Q: The target is a class IV adenylate cyclase from Methanomicrobiaceae.

Target sequence: MSSVIEVETKIAVPNIPEIAERLRSLGASYLGGSFQRDTYLNAPHCDYAETDEALRVRETNAGVEITYKGPKQQKSGAKARTEITVSVASAEDAIRLLTATGFNASAIVKKEREEYTYGGTTIALDHVEGLGTYVEIEVLTEKDVSAANTTIESVKKELNISGDHIPESYLELLLMKE

Starting minibinder: GETEPERRARERREAQQQLRQLNQAQAEFEVENEAFVARTPPGSPAAIHGSGLAFDQRRKFLRERQMLNLVIELNA

Modelled complex:
């Protein structure tokens, strides 16, 4: 049995380099970084925002993936969704194939991400083109969300991070600026 | 059959064994990656691609370790 809850927070921050230096001084483990270019596409005869679906082509240092995410479904008090991911050789060709078959590219999200682990959390430092700089802190737990939130708040304090949780995705934030 | 305490003990032991194997696999990966980095010109296409693959692999090791630790804790 492995019922896992991901507890996370996203916070706008003014100074990624200072936070990164603080993580290093605290002895955090560096996982690495990536540049991510996500092209979101919409179907020819429905609006995925209305159906709670997503289709994206993600290009990173490691390669290119196409991911479909289906609508959230309620299962025994939990939410689940279908995810289908395939690796492809070329983001350009994948987008051309999808547009030739009726899909439309609708938005692009570009970010640079560096990740660390510290204090039982995973910490992502993001530079998001068109939006700014953010920190995401995540804890995995089986049932104790309150303890997970306490851990997140403790790490925020050690990193000298203040600010409120942002529930929107980067895509949603970009679309809200239009 | 197996009692509930016996099942918990077995699952904990299996997860602990998997965690030891995971830690060994990651140690081997890090040695191989260090050698790759040392022989690869910084900023080259191979170095950039390799760093992305290493990041992806480390995230996989991390997630699996987190899951195994949760299984161990649940069955303590």
């Amino acid at each position: 049995m492995s019922s896992v809850i991901e507890v996370e927070t996203k916070i706008a921050v003014p100074n990624i380099p200072e936070i990164a230096e603080r993580l290093r001084s605290l002895g955090a483990s560096y996982l690495g970084g990536s540049f991510q270019r996500d092209t979101y596409l919409n179907a020819p005869h429905c609006d995925y925002a209305e159906t709670d679906e997503a289709l994206r082509v993600r290009e990173t240092n490691a390669g290119v993936e196409i991911t479909y995410k289906g609508p959230k479904q309620q299962k025994s008090g939990a939410k689940a969704r279908t995810e289908i991911t395939v690796s492809v050789a070329s983001a350009e060709d994948a987008i051309r194939l999808l547009t030739a078959t009726g899909f439309n590219a609708s938005a692009i999200v570009k970010k640079e991400r560096e990740e660390y682990t510290y204090g039982g959390t995973t910490i992502a430092l993001d530079h998001v083109e068109g939006l700014g700089t953010y920190v995401e802190i995540e804890v995995l737990t089986e049932k104790d969300v309150s303890a997970a939130n306490t851990t997140i708040e403790s790490v925020k304090k050690e990193l000298n991070i203040s600010g409120d949780h942002i529930p929107e995705s980067y895509l949603e934030l970009l679309l809200m600026k239009e | 059959g197996e009692t509930e305490p016996e099942r918990r003990a077995r699952e904990r032991r299996e997860a602990q064994q998997q965690l030891r194997q995971l830690n060994q696999a990651q140690a081997e990966f890090e040695v191989e990656n260090e050698a790759f980095v040392a022989r690869t010109p910084p900023g080259s296409p191979a170095a950039i691609h390799g760093s992305g693959l290493a990041f992806d692999q480390r995230r996989k090791f991390l997630r699996e370790r987190q899951m195994l630790n949760l299984v161990i804790e649940l069955n303590a």

A: All structures and outcomes here come from comparing computed models, and none is measured.

Q: With the start as the reference, what does L70E do?

A: Binder Leu70 rests against the target's Val4, Leu140 and Thr141. Predicted binding is greatly reduced, and the binder has no reliable placement. A charged group probably fits poorly on this largely nonpolar patch.

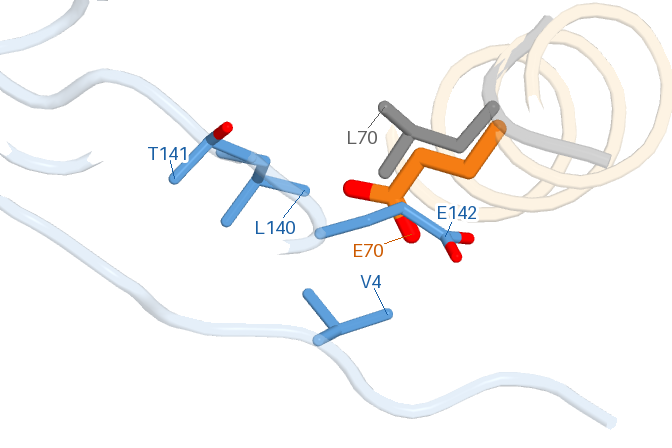
L70E, overlaid on the reference pose near Val4, Leu140 and Thr141, with the old side chain gray, the new orange and target residues blue. Dashes in these pictures mark polar contacts in a single prediction; the description keeps to bonds found in a majority of the models.

Q: What about G52L?

A: Binder Gly52 only grazes target Asn61 and Ala62. With leucine, predicted binding is sharply reduced. No convincing complex forms in the model, perhaps because the helix lies too close to the target to fit a bulky side chain.

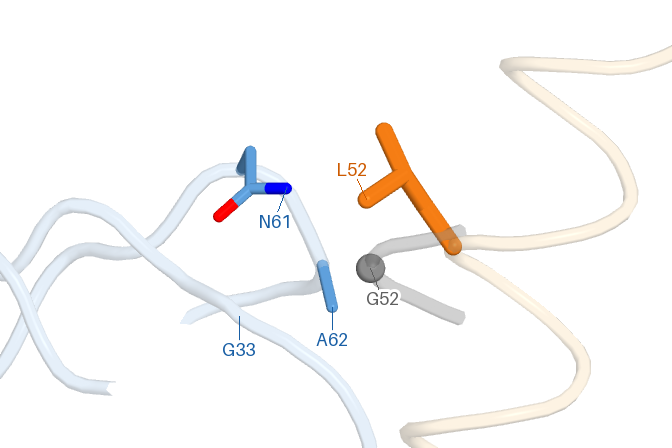
G52L beside target Gly33, Asn61 and Ala62.

Q: And F55Y?

A: Binder Phe55 lies across the target strand from Leu31 to Ser34 and touches Glu115. Predicted binding is improved, making this variant the reference. Tyrosine keeps those contacts and adds a hydrogen bond to Glu115, the likely source of the gain. Elsewhere, binder Val71 meets target Met1, while binder Arg59 and Leu74 lose their packing against Glu115 and Glu142, respectively.

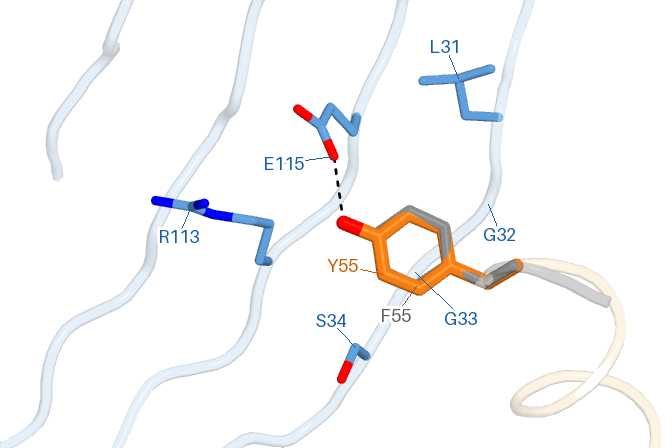
F55Y with target Leu31 to Ser34, Arg113 and Glu115.

Q: How does Y55S fare?

A: Binder Tyr55 covers that strand and bonds to target Glu115. Serine leaves predicted binding greatly reduced, with no dependable pose. The target's Gly32 and Gly33 probably offer a flat surface that a ring can cover and serine cannot.

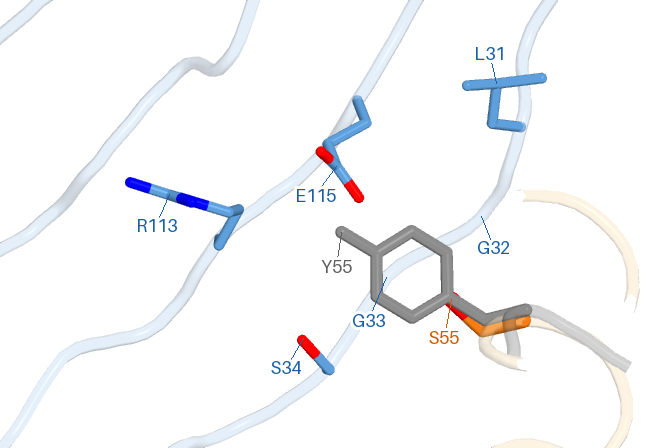
Y55S with target Leu31 to Ser34 and Glu115.

Q: And Y55E?

A: The same ring and hydroxyl are replaced, and predicted binding is again strongly reduced. The binder's placement is uncertain. Glutamate lacks the broad aromatic face and may also be repelled by target Glu115.

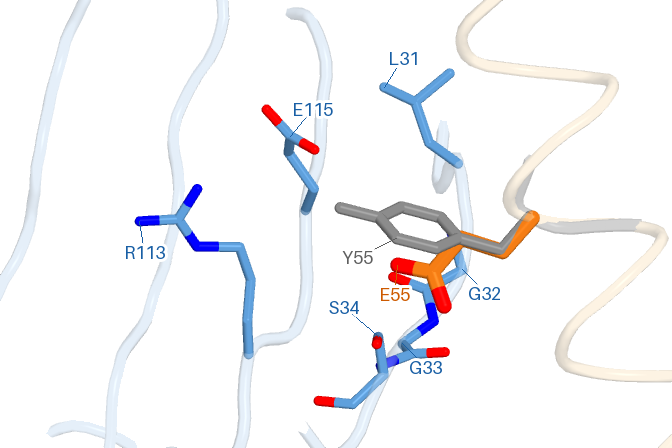
Y55E, overlaid on the reference pose near target Gly32, Gly33 and Glu115.

Q: What happens with L62S and M67L together?

A: Binder Leu62 touches target Thr117, and binder Met67 touches Met1 and Val4. The pair improves predicted binding, and both mutations join the reference. Ser62 now contacts target Leu31, and Leu67 sits against Val4 and Leu140. Among other shifts, binder Gln66 gains a hydrogen bond to target Thr122, and binder Leu74 regains Glu142. Leucine may fit the nonpolar patch better, but neither mutation can be credited alone.

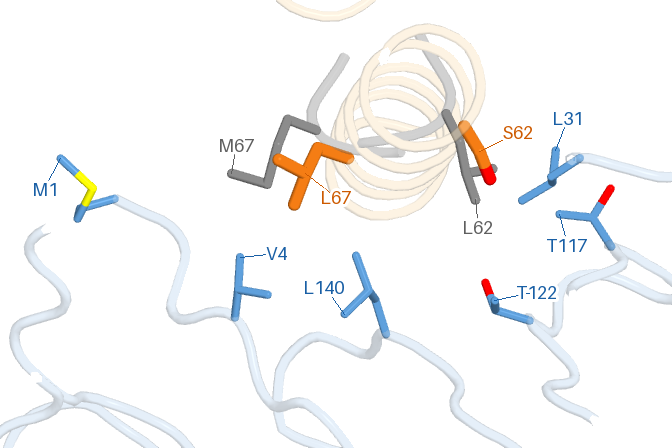
L62S and M67L with target Val4, Leu31, Thr117, Thr122 and Leu140.

Q: What does L74F do?

A: Binder Leu74 leans on target Glu142. Predicted binding is essentially unchanged, so leucine stays. Phenylalanine touches the same residue, and although binder Leu70 picks up target Leu140, the larger side chain seems to offer little beside a charged loop residue.

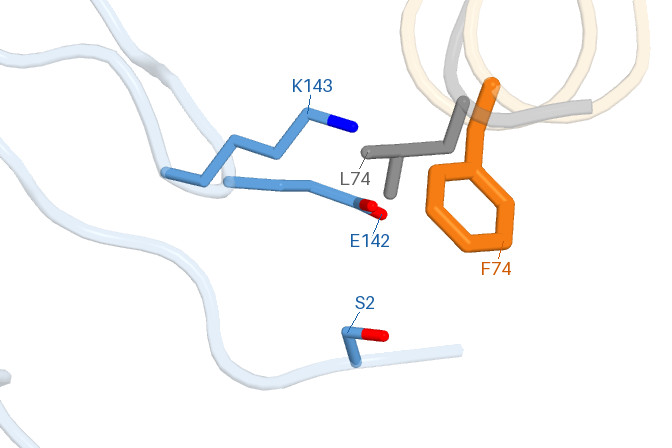
L74F near target Ser2, Glu142 and Lys143.

Q: How about S51G with R63Q?

A: Binder Ser51 brushes target Asn61, while binder Arg63 forms a salt bridge with Glu6 and lies against Leu140. Predicted binding is reduced. Gly51 has no lasting contact, and Gln63 only skims Leu140. The lost salt bridge is a plausible cause, though glycine could also destabilize the helix.

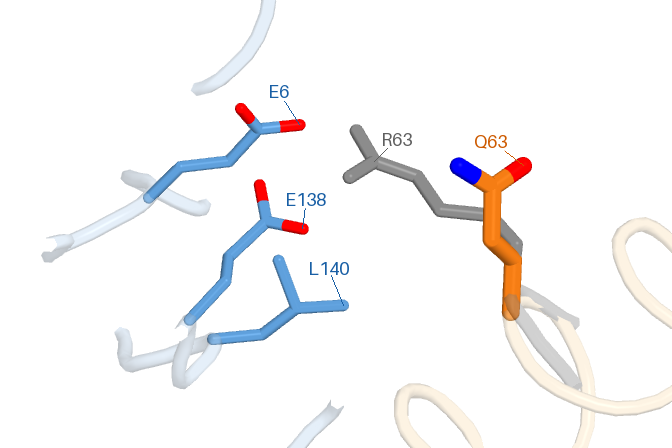
R63Q with target Glu6, Glu138 and Leu140.

Q: And R63K?

A: This replaces the same arginine, the partner of target Glu6 and Leu140. Predicted binding is about unchanged, and the reference keeps arginine. Lysine preserves both contacts, suggesting that either long, positive side chain can serve.

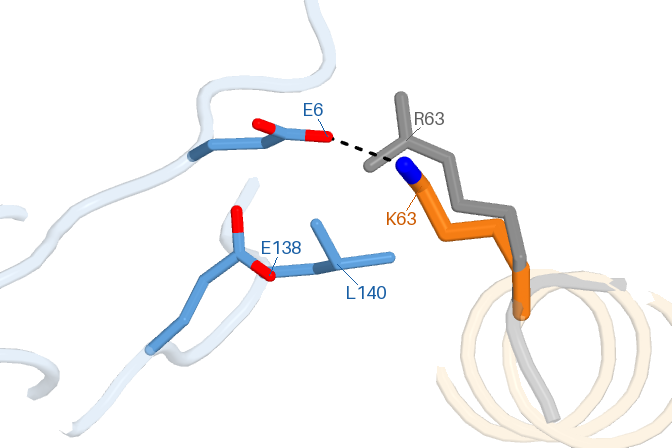
R63K with target Glu6, Glu138 and Leu140.

Q: What about R63V with L70A?

A: In the reference, binder Arg63 pairs with target Glu6, and binder Leu70 touches Thr141 and Glu142. This variant has reduced predicted binding. Val63 still reaches target Leu140 but cannot form the salt bridge, and Ala70 makes no stable contact. Binder Leu67 and Leu74 also lose packing. Either shortened side chain could be responsible.

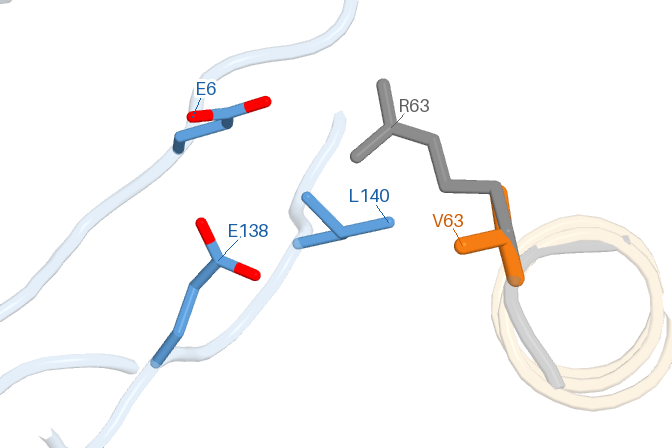
R63V with target Glu6, Glu138 and Leu140.

Q: What does Y55S do now that the binder carries Ser62 and Leu67?

A: Binder Tyr55 still spans target Leu31 to Ser34 and bonds to Glu115. Predicted binding is greatly reduced here too. Serine touches only target Gly32, which supports the idea that the ring's broad coverage matters.

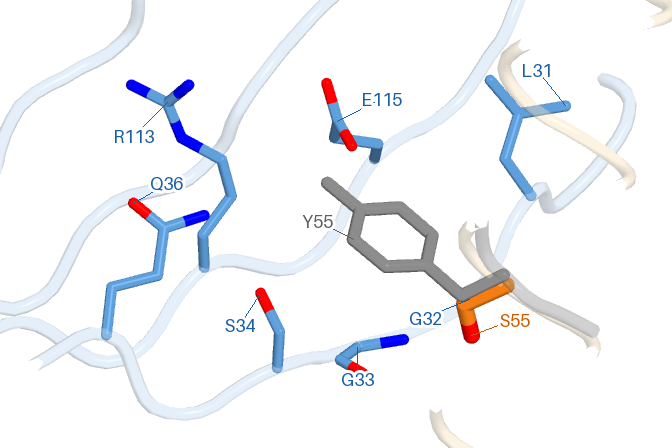
Y55S with target Leu31 to Ser34, Gln36 and Glu115.

Q: And G52Y?

A: Binder Gly52 makes only glancing contact with target Asn61 and Ala62. Tyrosine reduces predicted binding by a large margin, even though it packs against both and against target Gly33 and Ser34. Binder Arg59 gains a salt bridge to target Glu65, but binder Ile48 and His49 lose their packing on Asn61 and Ala62. As with leucine, bulk here probably disturbs how the helix sits.

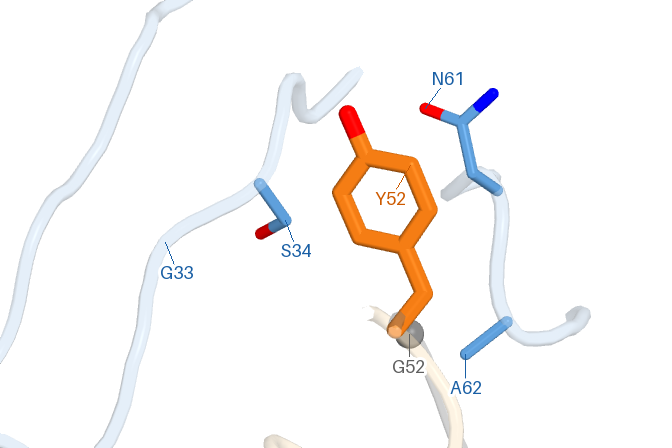
G52Y among target Gly33, Ser34, Asn61 and Ala62.

Q: How does L74R compare?

A: Binder Leu74 has just its contact with target Glu142. With arginine, predicted binding is improved, and this becomes the reference. Arg74 keeps the packing, adds a salt bridge to Glu142 and hydrogen-bonds to target Ser2. Binder Leu70 also gains target Leu140, but it does so with L74F too, so the new polar contacts are the likelier explanation.

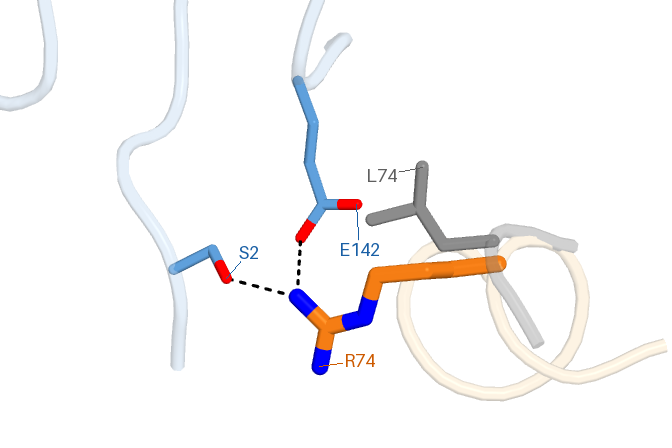
L74R with target Ser2 and Glu142.

Q: What about H49R with V71A?

A: Binder His49 touches target Ala62 and hydrogen-bonds to its backbone, while binder Val71 has no regular partner. Predicted binding is roughly unchanged, and neither mutation is kept. Arg49 only grazes target Asn61 and Ala62, and Ala71 has no steady contact, so the histidine's bond may be dispensable.

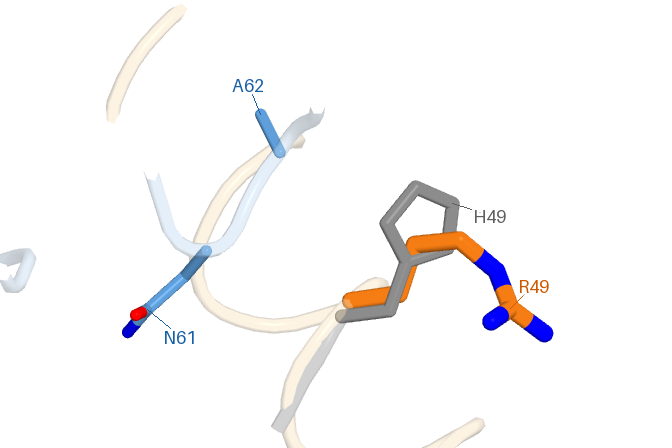
H49R beside target Asn61 and Ala62.

Q: And T3S?

A: Binder Thr3 lies in a loop with no persistent target contact. The mutation leaves predicted binding practically unchanged and is not carried forward. Serine finds no partner either, as expected away from the interface.

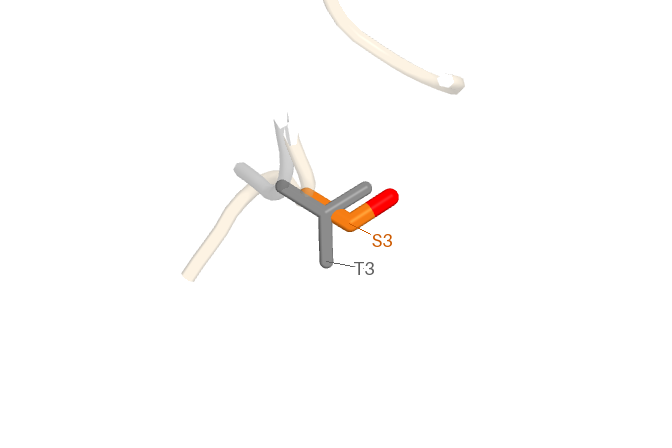
T3S, with the old binder overlaid on the new pose and no target residue near enough to draw.

Q: What do L67H and R74V do together?

A: Binder Leu67 packs against target Val4 and Leu140, and binder Arg74 engages Ser2 and Glu142. Predicted binding is reduced. His67 scarcely reaches its nonpolar neighbours, and Val74 touches Glu142 but loses the polar bonds. Both losses may contribute, despite a new salt bridge from binder Arg63 to target Glu138.

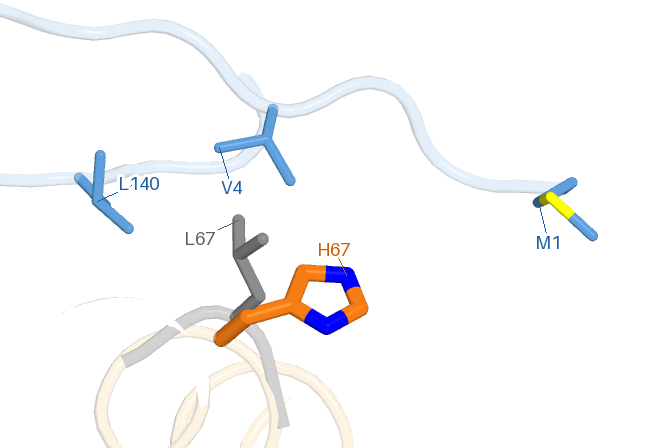
L67H near target Met1, Val4 and Leu140.

Q: Which design ranks best overall?

A: The one carrying F55Y, L62S, M67L and L74R. Its predicted binding is greatly improved over the start, and its interface is modelled with confidence.

Its sequence: GETEPERRARERREAQQQLRQLNQAQAEFEVENEAFVARTPPGSPAAIHGSGLAYDQRRKFSRERQLLNLVIERNA

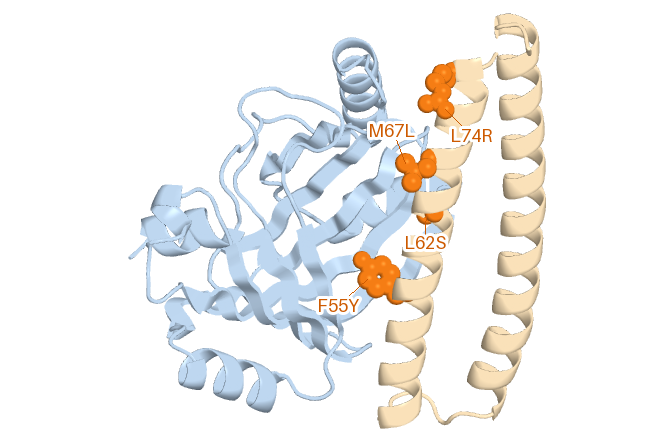
The whole final complex, with the target pale blue, the binder pale orange and side chains that differ from the start as orange spheres.

Q: What does this target want from a binder?

A: The predictions favor an interface carried by the binder's second helix. Position 55 does best with tyrosine, whose ring covers the target's Leu31 to Ser34 and whose hydroxyl reaches Glu115. Position 52 favors glycine, apparently for lack of room. Leucines at 67 and 70 suit the patch around target Val4 and Leu140, although the gain with Leu67 is seen only alongside binder Ser62.

Positive side chains are favored opposite the target's glutamates: arginine or lysine at 63 for Glu6, and arginine at 74 for Glu142. Binder Arg58, Arg59 and Gln66 also make polar contacts, but no variant tests them.

The predictions argue most clearly against bulk at 52, serine or glutamate at 55, and glutamate at 70. Variants that remove the positive charge at 63 or 74 also fare worse, though that evidence comes from paired mutations.